# Reading a nanobody interface on an antirestriction protein

The surface covered by this nanobody was a mostly helical face of the antirestriction protein from *Xylella fastidiosa*. It mixed hydrophobic and acidic side chains and extended to the target's C-terminus.

Target sequence: MNTPKNPITVSEVPEGDLGFMLTQLREDLIIRSESVICIWMRRLCKHYSGALWHYYRLSNGGFYMAPDLDELLEIQVDGNGFNGKMSADAAGIVATLFGLNHLVTEVAERDAVEVLIKRHELLYEFAIGHPEATAIFDAID

Starting nanobody: QLQLVESGGGLVQAGGSMRLSCAASRNVFSYEMGWHRQAPGKQRELVAKIRYEKTDYADSVKGRFTISRDNTKNTVYLQMNSLKVEDTAVYYCAAEFPRRGRTYWGQGTQVTVSS

A model of the two together, with the target as the first chain:
Amino acid sequence: MNTPKNPITVSEVPEGDLGFMLTQLREDLIIRSESVICIWMRRLCKHYSGALWHYYRLSNGGFYMAPDLDELLEIQVDGNGFNGKMSADAAGIVATLFGLNHLVTEVAERDAVEVLIKRHELLYEFAIGHPEATAIFDAID
Amino acid sequence: QLQLVESGGGLVQAGGSMRLSCAASRNVFSYEMGWHRQAPGKQRELVAKIRYEKTDYADSVKGRFTISRDNTKNTVYLQMNSLKVEDTAVYYCAAEFPRRGRTYWGQGTQVTVSS
Repeated sequence: MNTPKNPITVSEVPEGDLGFMLTQLREDLIIRSESVICIWMRRLCKHYSGALWHYYRLSNGGFYMAPDLDELLEIQVDGNGFNGKMSADAAGIVATLFGLNHLVTEVAERDAVEVLIKRHELLYEFAIGHPEATAIFDAID
Repeated sequence: QLQLVESGGGLVQAGGSMRLSCAASRNVFSYEMGWHRQAPGKQRELVAKIRYEKTDYADSVKGRFTISRDNTKNTVYLQMNSLKVEDTAVYYCAAEFPRRGRTYWGQGTQVTVSS
């Protein structure tokens, strides 16, 4: 008897589809979350000089953002001593997880916090099956 | 690396209440946090755990104990109500990344319930 896994799939959100983020976060938190996630990328990657960012939709209802870069990014996490290279996709996942975590500690309203917590959980579940999961989880440990 | 420090234990009469705290040395939002206990002559057992907003409890404490967290203080709590003598144990805070199999433990705090 087999219980097949239901892998979480990912697809890029078309550029300019602002309606997608309204499905993910309360409207007043969208711009703040984008800013916090980008700030986290700058903290994590000292050589990062900017890029176009894309949104990614997860089949479980979550999302992440990642920069459109083809090179490996060197990620340094001061709090846990992680230093390693990963794809821009994995780095975006790391930055999004740190960013959502950051927002959970800032937002006082319970309903807004619950949404942020849910998005963090959904991305975390996707990251478990990611090809670079080891690097991602070492970075956020 | 990650340090967990329990507090709030002590002596309490049966029927009473007590709240334990577990202070983490850094942000633990993404960890599965839990309380375990070990009574004299018994094996350590899970009491309660919390992952994101999902909680789970041992049958022996359901309805009496509540696990909660304050992400702004990196602190996890165990509210213990309607305490019984059999709740007497050393209570340990734990933080876990289940995918990685890594568990961080505190040093424990003694809870003694007198009749």

Numbering runs sequentially along each chain and follows no antibody scheme. Every structure and effect described here came from computational prediction, and none was measured. Each design was made from, and compared with, the best one so far, called the current lead.

## 1. Y104Q

Binder Y104, in CDR3, only grazed target D141. The predicted effect of Y104Q was to leave binding about as it was.

Glutamine found no stable partner, and binder R26, Y31 and R51 each lost a polar contact. The ring apparently contributed little here, and the starting nanobody remained the lead.

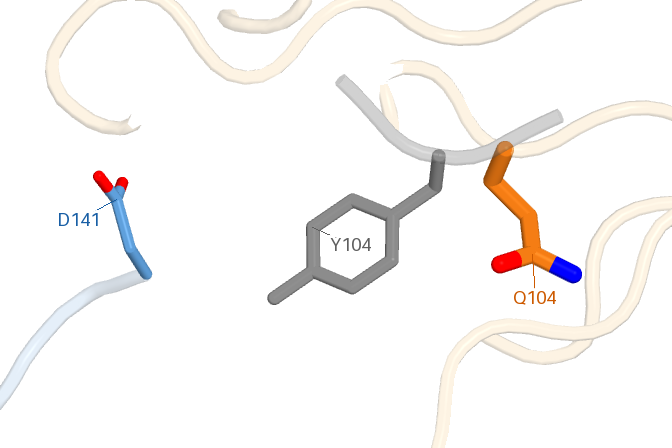
Y104Q is shown near target D141, with the old side chain gray, the new one orange and target residues blue. These views use one predicted model apiece and draw its polar contacts as dashes; the text counts only contacts that most of the models share.

## 2. F29H

Binder F29, in CDR1, nestled against target N101, V104, I117 and H120. Compared with the current lead, the binder carrying F29H showed a loss of predicted affinity.

No reliable placement emerged for this design. Histidine is smaller and more polar than phenylalanine, and probably suited this partly hydrophobic patch less well.

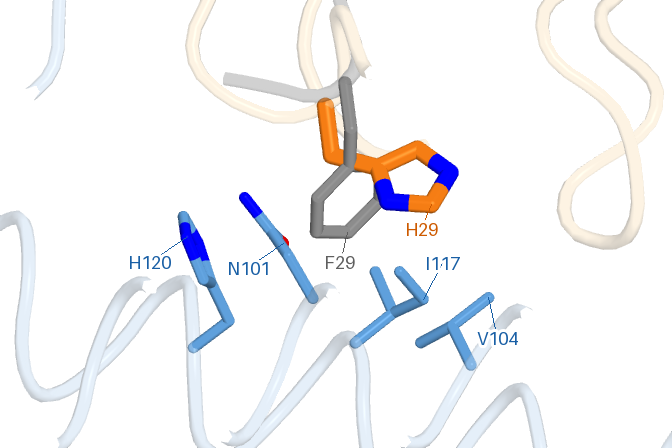
F29H is shown among target N101, V104, I117 and H120.

## 3. Y104W

Y104W enlarged the binder ring that brushed target D141. The substitution weakened modelled binding.

Tryptophan made no lasting contact. Binder N71 gained packing against target I117, but binder R26 lost its salt bridge to target D141, and binder Y31 its packing there. Since glutamine had been tolerated, the added bulk may have been the difficulty.

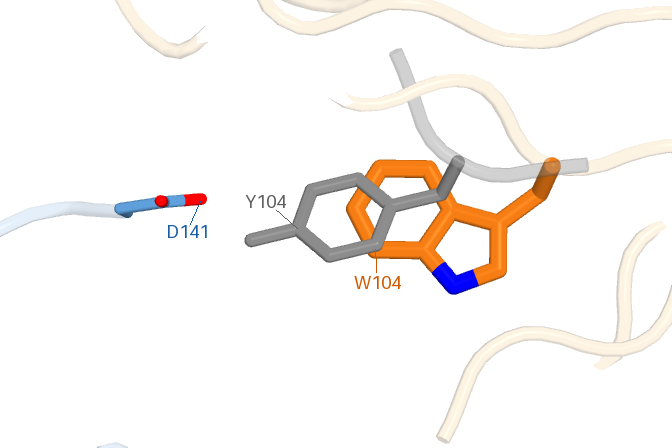
Y104W is shown beside target D141.

## 4. Y31H

Binder Y31, in CDR1, lay against target D141 and hydrogen-bonded to it. What Y31H did to predicted binding was leave it essentially unchanged, so it was not kept.

Histidine held no persistent contact, and the salt bridge from binder R51 to target E125 disappeared. Binder Y104, however, gained a hydrogen bond to target D141, which may have compensated.

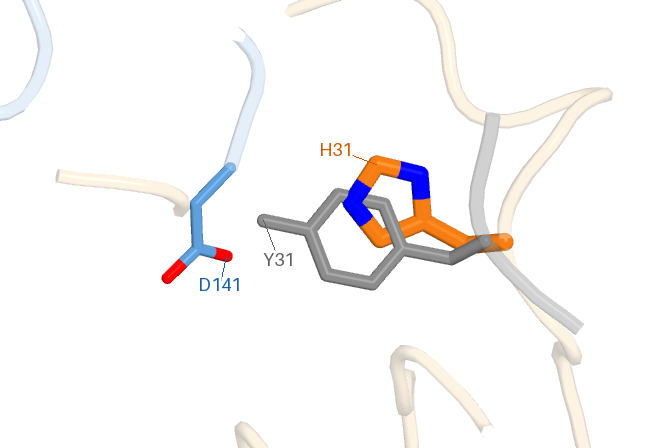
Y31H is shown with target D141.

## 5. R99F

Binder R99, in CDR3, rested on target I128 and F137 and hydrogen-bonded to the I128 backbone. Relative to the current lead, the R99F design showed a large loss of computed affinity.

The complex could not be modelled with confidence. Phenylalanine offered a hydrophobic surface but no polar group, which this position may have needed.

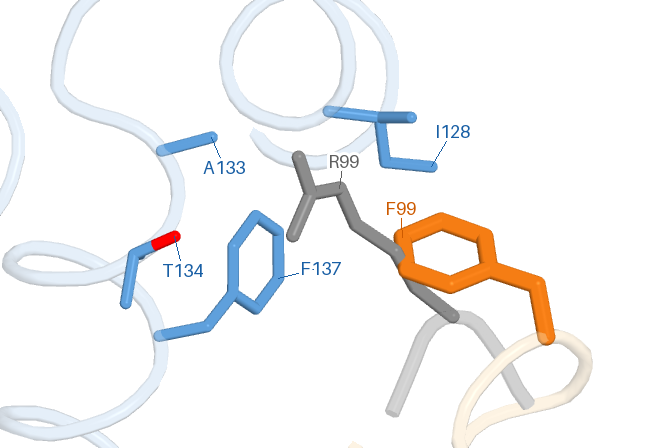
R99F is laid onto the earlier design's pose, near target I128, A133, T134 and F137.

## 6. R100E

Binder R100, in CDR3, formed a salt bridge with target D138. R100E, which reversed its charge, greatly weakened predicted binding.

There was no dependable pose to inspect. A plausible cause was repulsion between the new carboxylate and target D138 and D141.

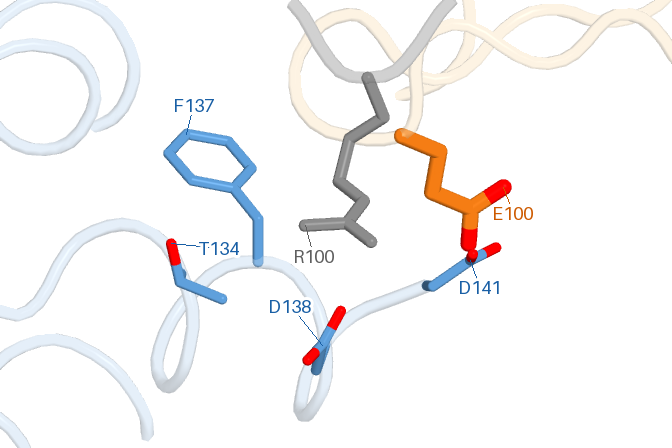
R100E is laid onto the earlier design's pose, near target T134, F137, D138 and D141.

## 7. R26S

Binder R26, in CDR1, made a salt bridge with target D141 and a hydrogen bond to its backbone. The expected effect of R26S was to leave binding much the same, and the lead did not change.

Serine made no regular contact, and several other interactions lapsed, while binder N27 engaged target N101 more closely. The arginine's salt bridge therefore seemed dispensable, as exposed ion pairs often are.

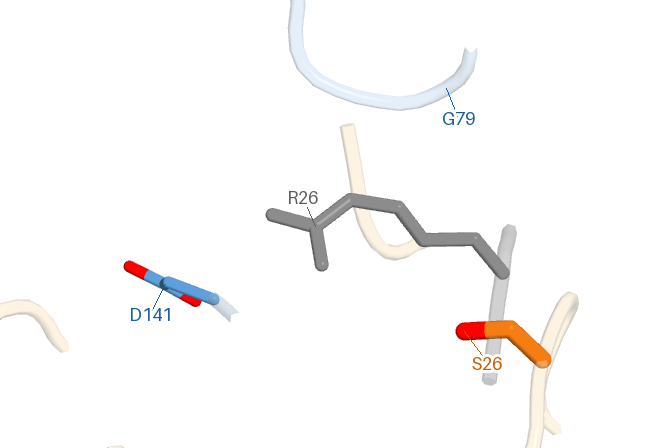
R26S is shown near target G79 and D141.

## 8. R99Y

R99Y replaced the binder arginine that lay across target I128 and F137 and bonded to the I128 backbone. Against the current lead, this design showed a gain in predicted affinity, and the substitution was carried forward.

Tyrosine covered target I128, A133 and F137. Binder Y104 gained a hydrogen bond to target D141, while binder Y52 lost its packing on target Y124. A ring with a polar tip seemed to suit this site, although the contacts did not explain why tyrosine so outperformed phenylalanine.

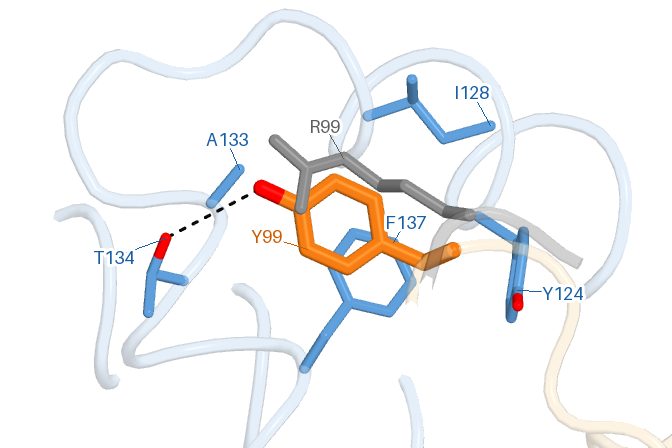
R99Y is shown with target Y124, I128, A133, T134 and F137.

## 9. Y52N

Binder Y52, in CDR2, pressed against target I117, H120 and E121 and hydrogen-bonded to H120. Y52N sharply weakened modelled binding.

Asparagine retained only the contact with target I117, and neighbouring binder E53 lost its own packing there. The short amide probably could not span the helix surface as tyrosine had.

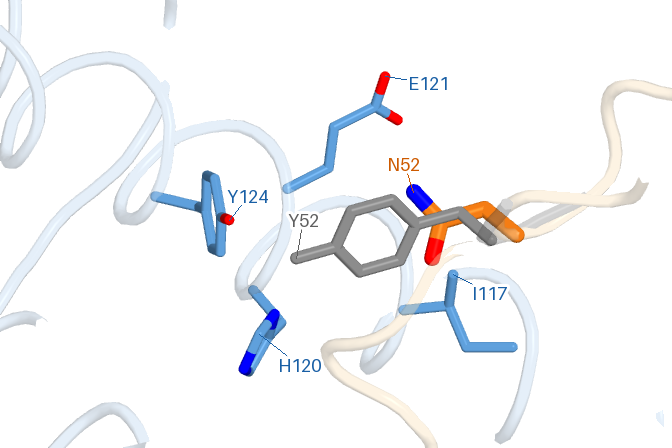
Y52N is shown against target I117, H120, E121 and Y124.

## 10. R51P

Binder R51, in CDR2, leaned on target Y124 and paired with the charge of target E125. What R51P did to predicted binding was weaken it severely.

The design yielded no trustworthy pose. Proline removes the charge and also restricts the backbone, so it may have distorted the loop carrying binder Y52. The two effects could not be separated.

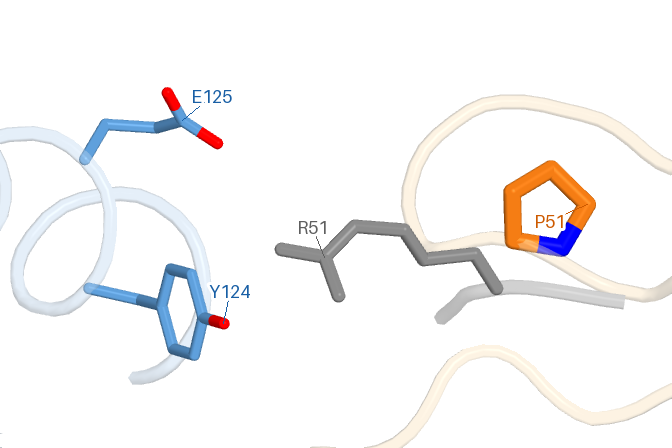
R51P is laid onto the earlier design's pose, beside target Y124 and E125.

## 11. R100N

R100N put a neutral amide in place of the binder arginine paired with target D138. Compared with the current lead, the design showed a steep fall in expected affinity.

Its position on the target was uncertain, so no contacts explained the result. Because asparagine is uncharged, repulsion could not account for both losses at this position; side-chain shape or loop conformation may also have mattered.

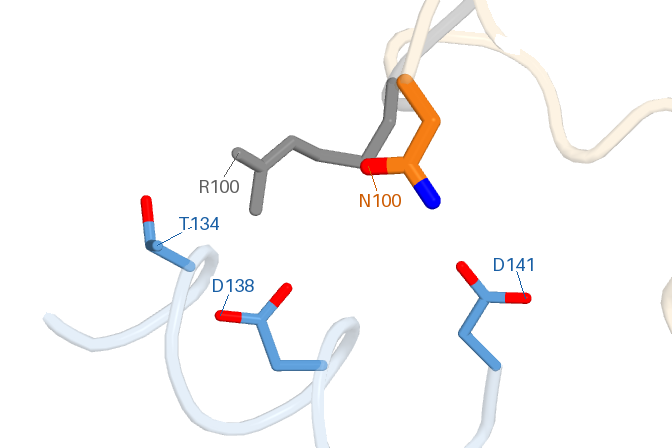
R100N is laid onto the earlier design's pose, near target T134, D138 and D141.

## 12. S30V

Binder S30, in CDR1, made only glancing contact with target H120 and Y124. S30V improved predicted binding and joined R99Y in the current lead.

Valine still touched those residues lightly and also just reached target I140. A compact hydrophobic group probably matched these surroundings better than a hydroxyl, although the contacts changed little.

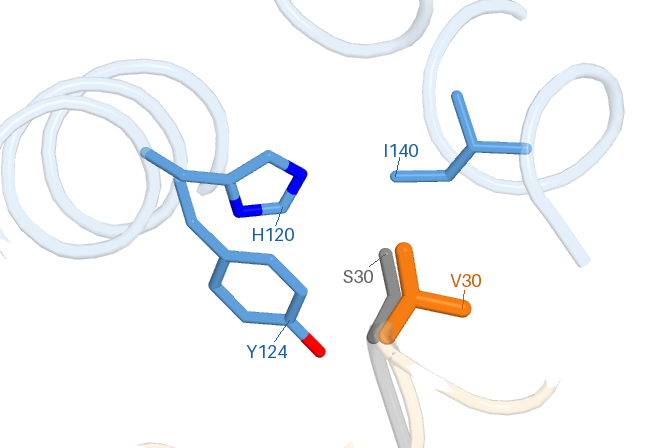
S30V is shown near target H120, Y124 and I140.

## 13. R100S

Binder R100 still formed its salt bridge with target D138. The computed effect of R100S was to strengthen binding, and this design became the current lead.

Serine merely skimmed target D141, to which binder R26 lost a hydrogen bond and binder R102 a salt bridge. Meanwhile, the backbone of binder Y99 gained a hydrogen bond to target Y124. A small residue may have let CDR3 settle in a way that glutamate and asparagine did not, though those were tested in earlier leads. Positive charge was evidently not required here.

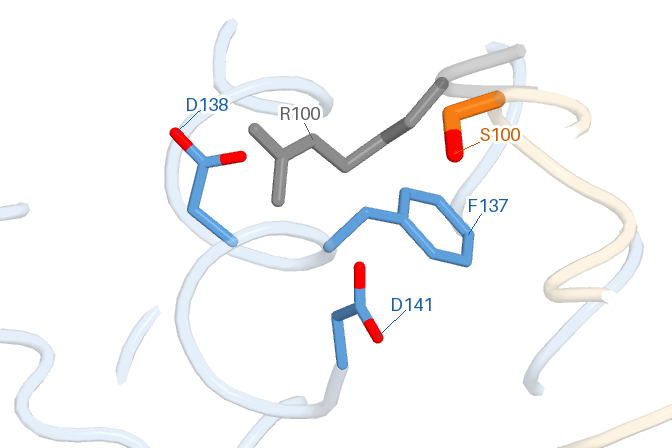
R100S is shown with target F137, D138 and D141.

## 14. V30F

Binder V30 sat in light contact with target N101, H120, Y124 and I140. Relative to the current lead, the binder carrying V30F showed a large loss of predicted affinity.

Phenylalanine packed against target F98, N101, H120 and I140, and its backbone bonded to target Y124. However, binder F29 lost its packing on target N101, and binder Y99 exchanged its bond to target Y124 for bonds to target T134. The large ring may have gained its contacts by displacing better ones.

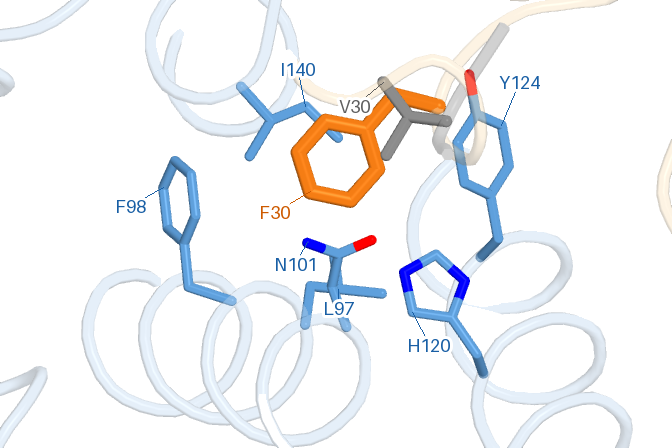
V30F is shown among target L97, F98, N101, H120, Y124 and I140.

## 15. R26N

In the current lead, binder R26 only brushed target G79 and D141. R26N greatly weakened computed binding.

Asparagine had no consistent partner, and the nanobody shifted, separating binder F29 from target V104 and binder K54 from target E121. Serine had been tolerated in the starting nanobody, so the loss may have been specific to asparagine or to this lead. The arginine's faint contacts did not explain it.

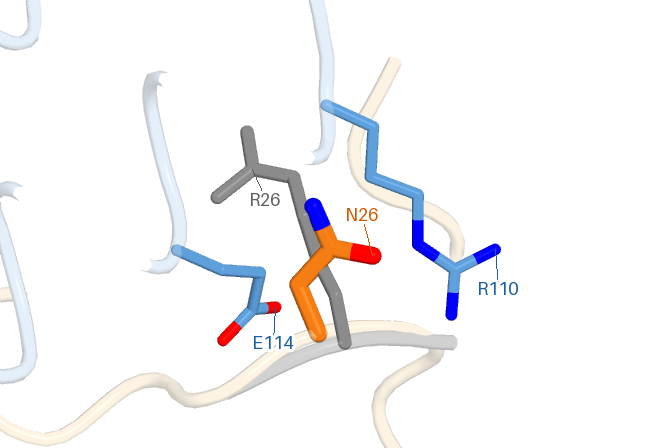
R26N is shown with the old binder laid onto the new pose, near target R110 and E114.

## 16. F97I

Binder F97, in CDR3, lay against target F137, I140 and D141. What F97I did to modelled binding was weaken it drastically.

Isoleucine made no stable contact and the binder moved, with binder F29 leaving target V104, and binder Y52 and E53 leaving target I117. The flat ring probably anchored the pose in a way that a shorter, branched side chain could not.

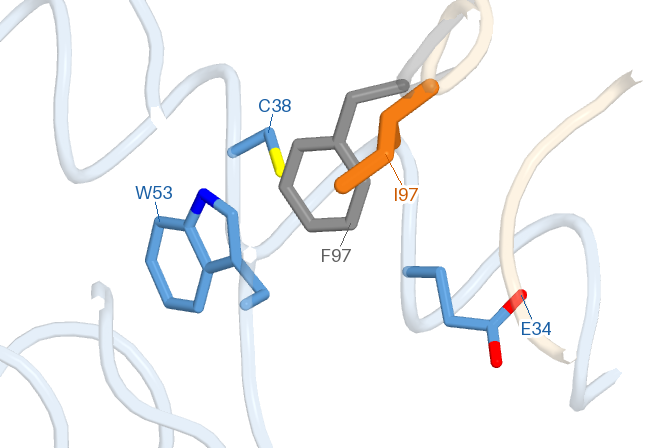
F97I is shown with the old binder laid onto the new pose, near target E34, C38 and W53.

## 17. Y52S

Y52S kept a hydroxyl but removed the binder ring that covered target I117, H120 and E121. Compared with the current lead, the design showed a major loss of predicted affinity.

Serine hydrogen-bonded to target E121, but the ring's packing and the bond to target H120 were gone, as was the salt bridge from binder K54 to target E121. Together with Y52N, this suggested that a small polar group could not replace the aromatic surface.

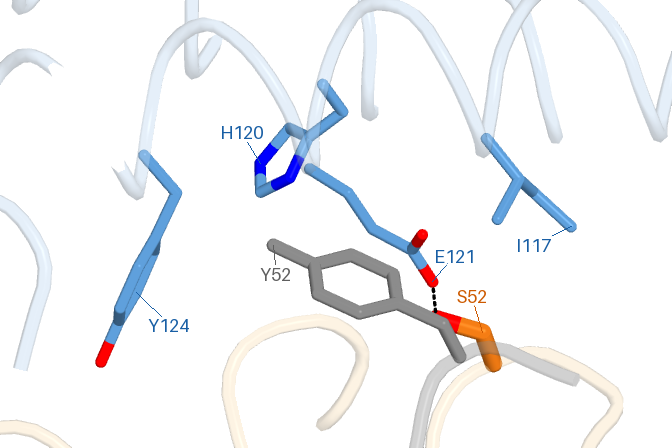
Y52S is shown against target I117, H120, E121 and Y124.

## The best design and what the target wants

The best design carried S30V/R99Y/R100S. It was predicted to bind far better than the starting nanobody, with a confidently modelled interface.

Final sequence: QLQLVESGGGLVQAGGSMRLSCAASRNVFVYEMGWHRQAPGKQRELVAKIRYEKTDYADSVKGRFTISRDNTKNTVYLQMNSLKVEDTAVYYCAAEFPYSGRTYWGQGTQVTVSS

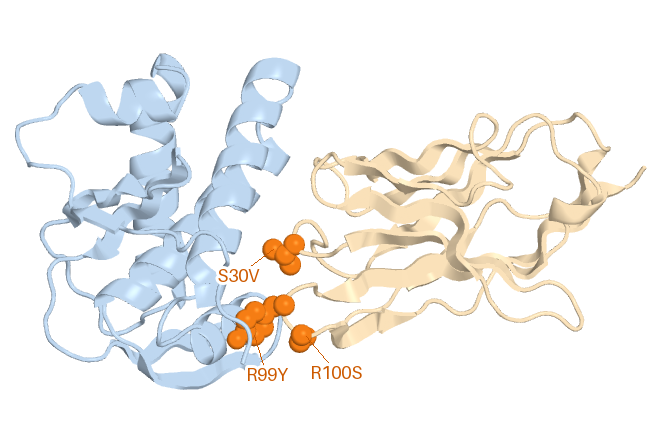
The whole final complex is shown with the target pale blue, the binder pale orange and the side chains that differ from the start as orange spheres.

The predictions favored an interface carried by aromatic side chains from all three CDRs. Binder F29 covered target V104, I117 and H120, while binder Y52 spanned target I117 to E121 and bonded to H120. Binder F97 rested on target F137, I140 and D141, and binder Y99 on target I128, A133 and F137. Beside these rings, the predictions preferred particular small residues: valine at binder position 30 and serine at 100.

The polar contacts around target D141 appeared more negotiable, since R26S, Y31H and Y104Q were each tolerated in the starting nanobody. Even there, R26N and Y104W lowered predicted affinity.

Elsewhere in the binder, the predictions argued against histidine at 29, a bulky ring at 30, proline at 51, small polar residues at 52, isoleucine at 97, phenylalanine at 99, and glutamate or asparagine at 100. Overall, they favored well-fitted rings with compact neighbours over simply accumulating contacts or salt bridges.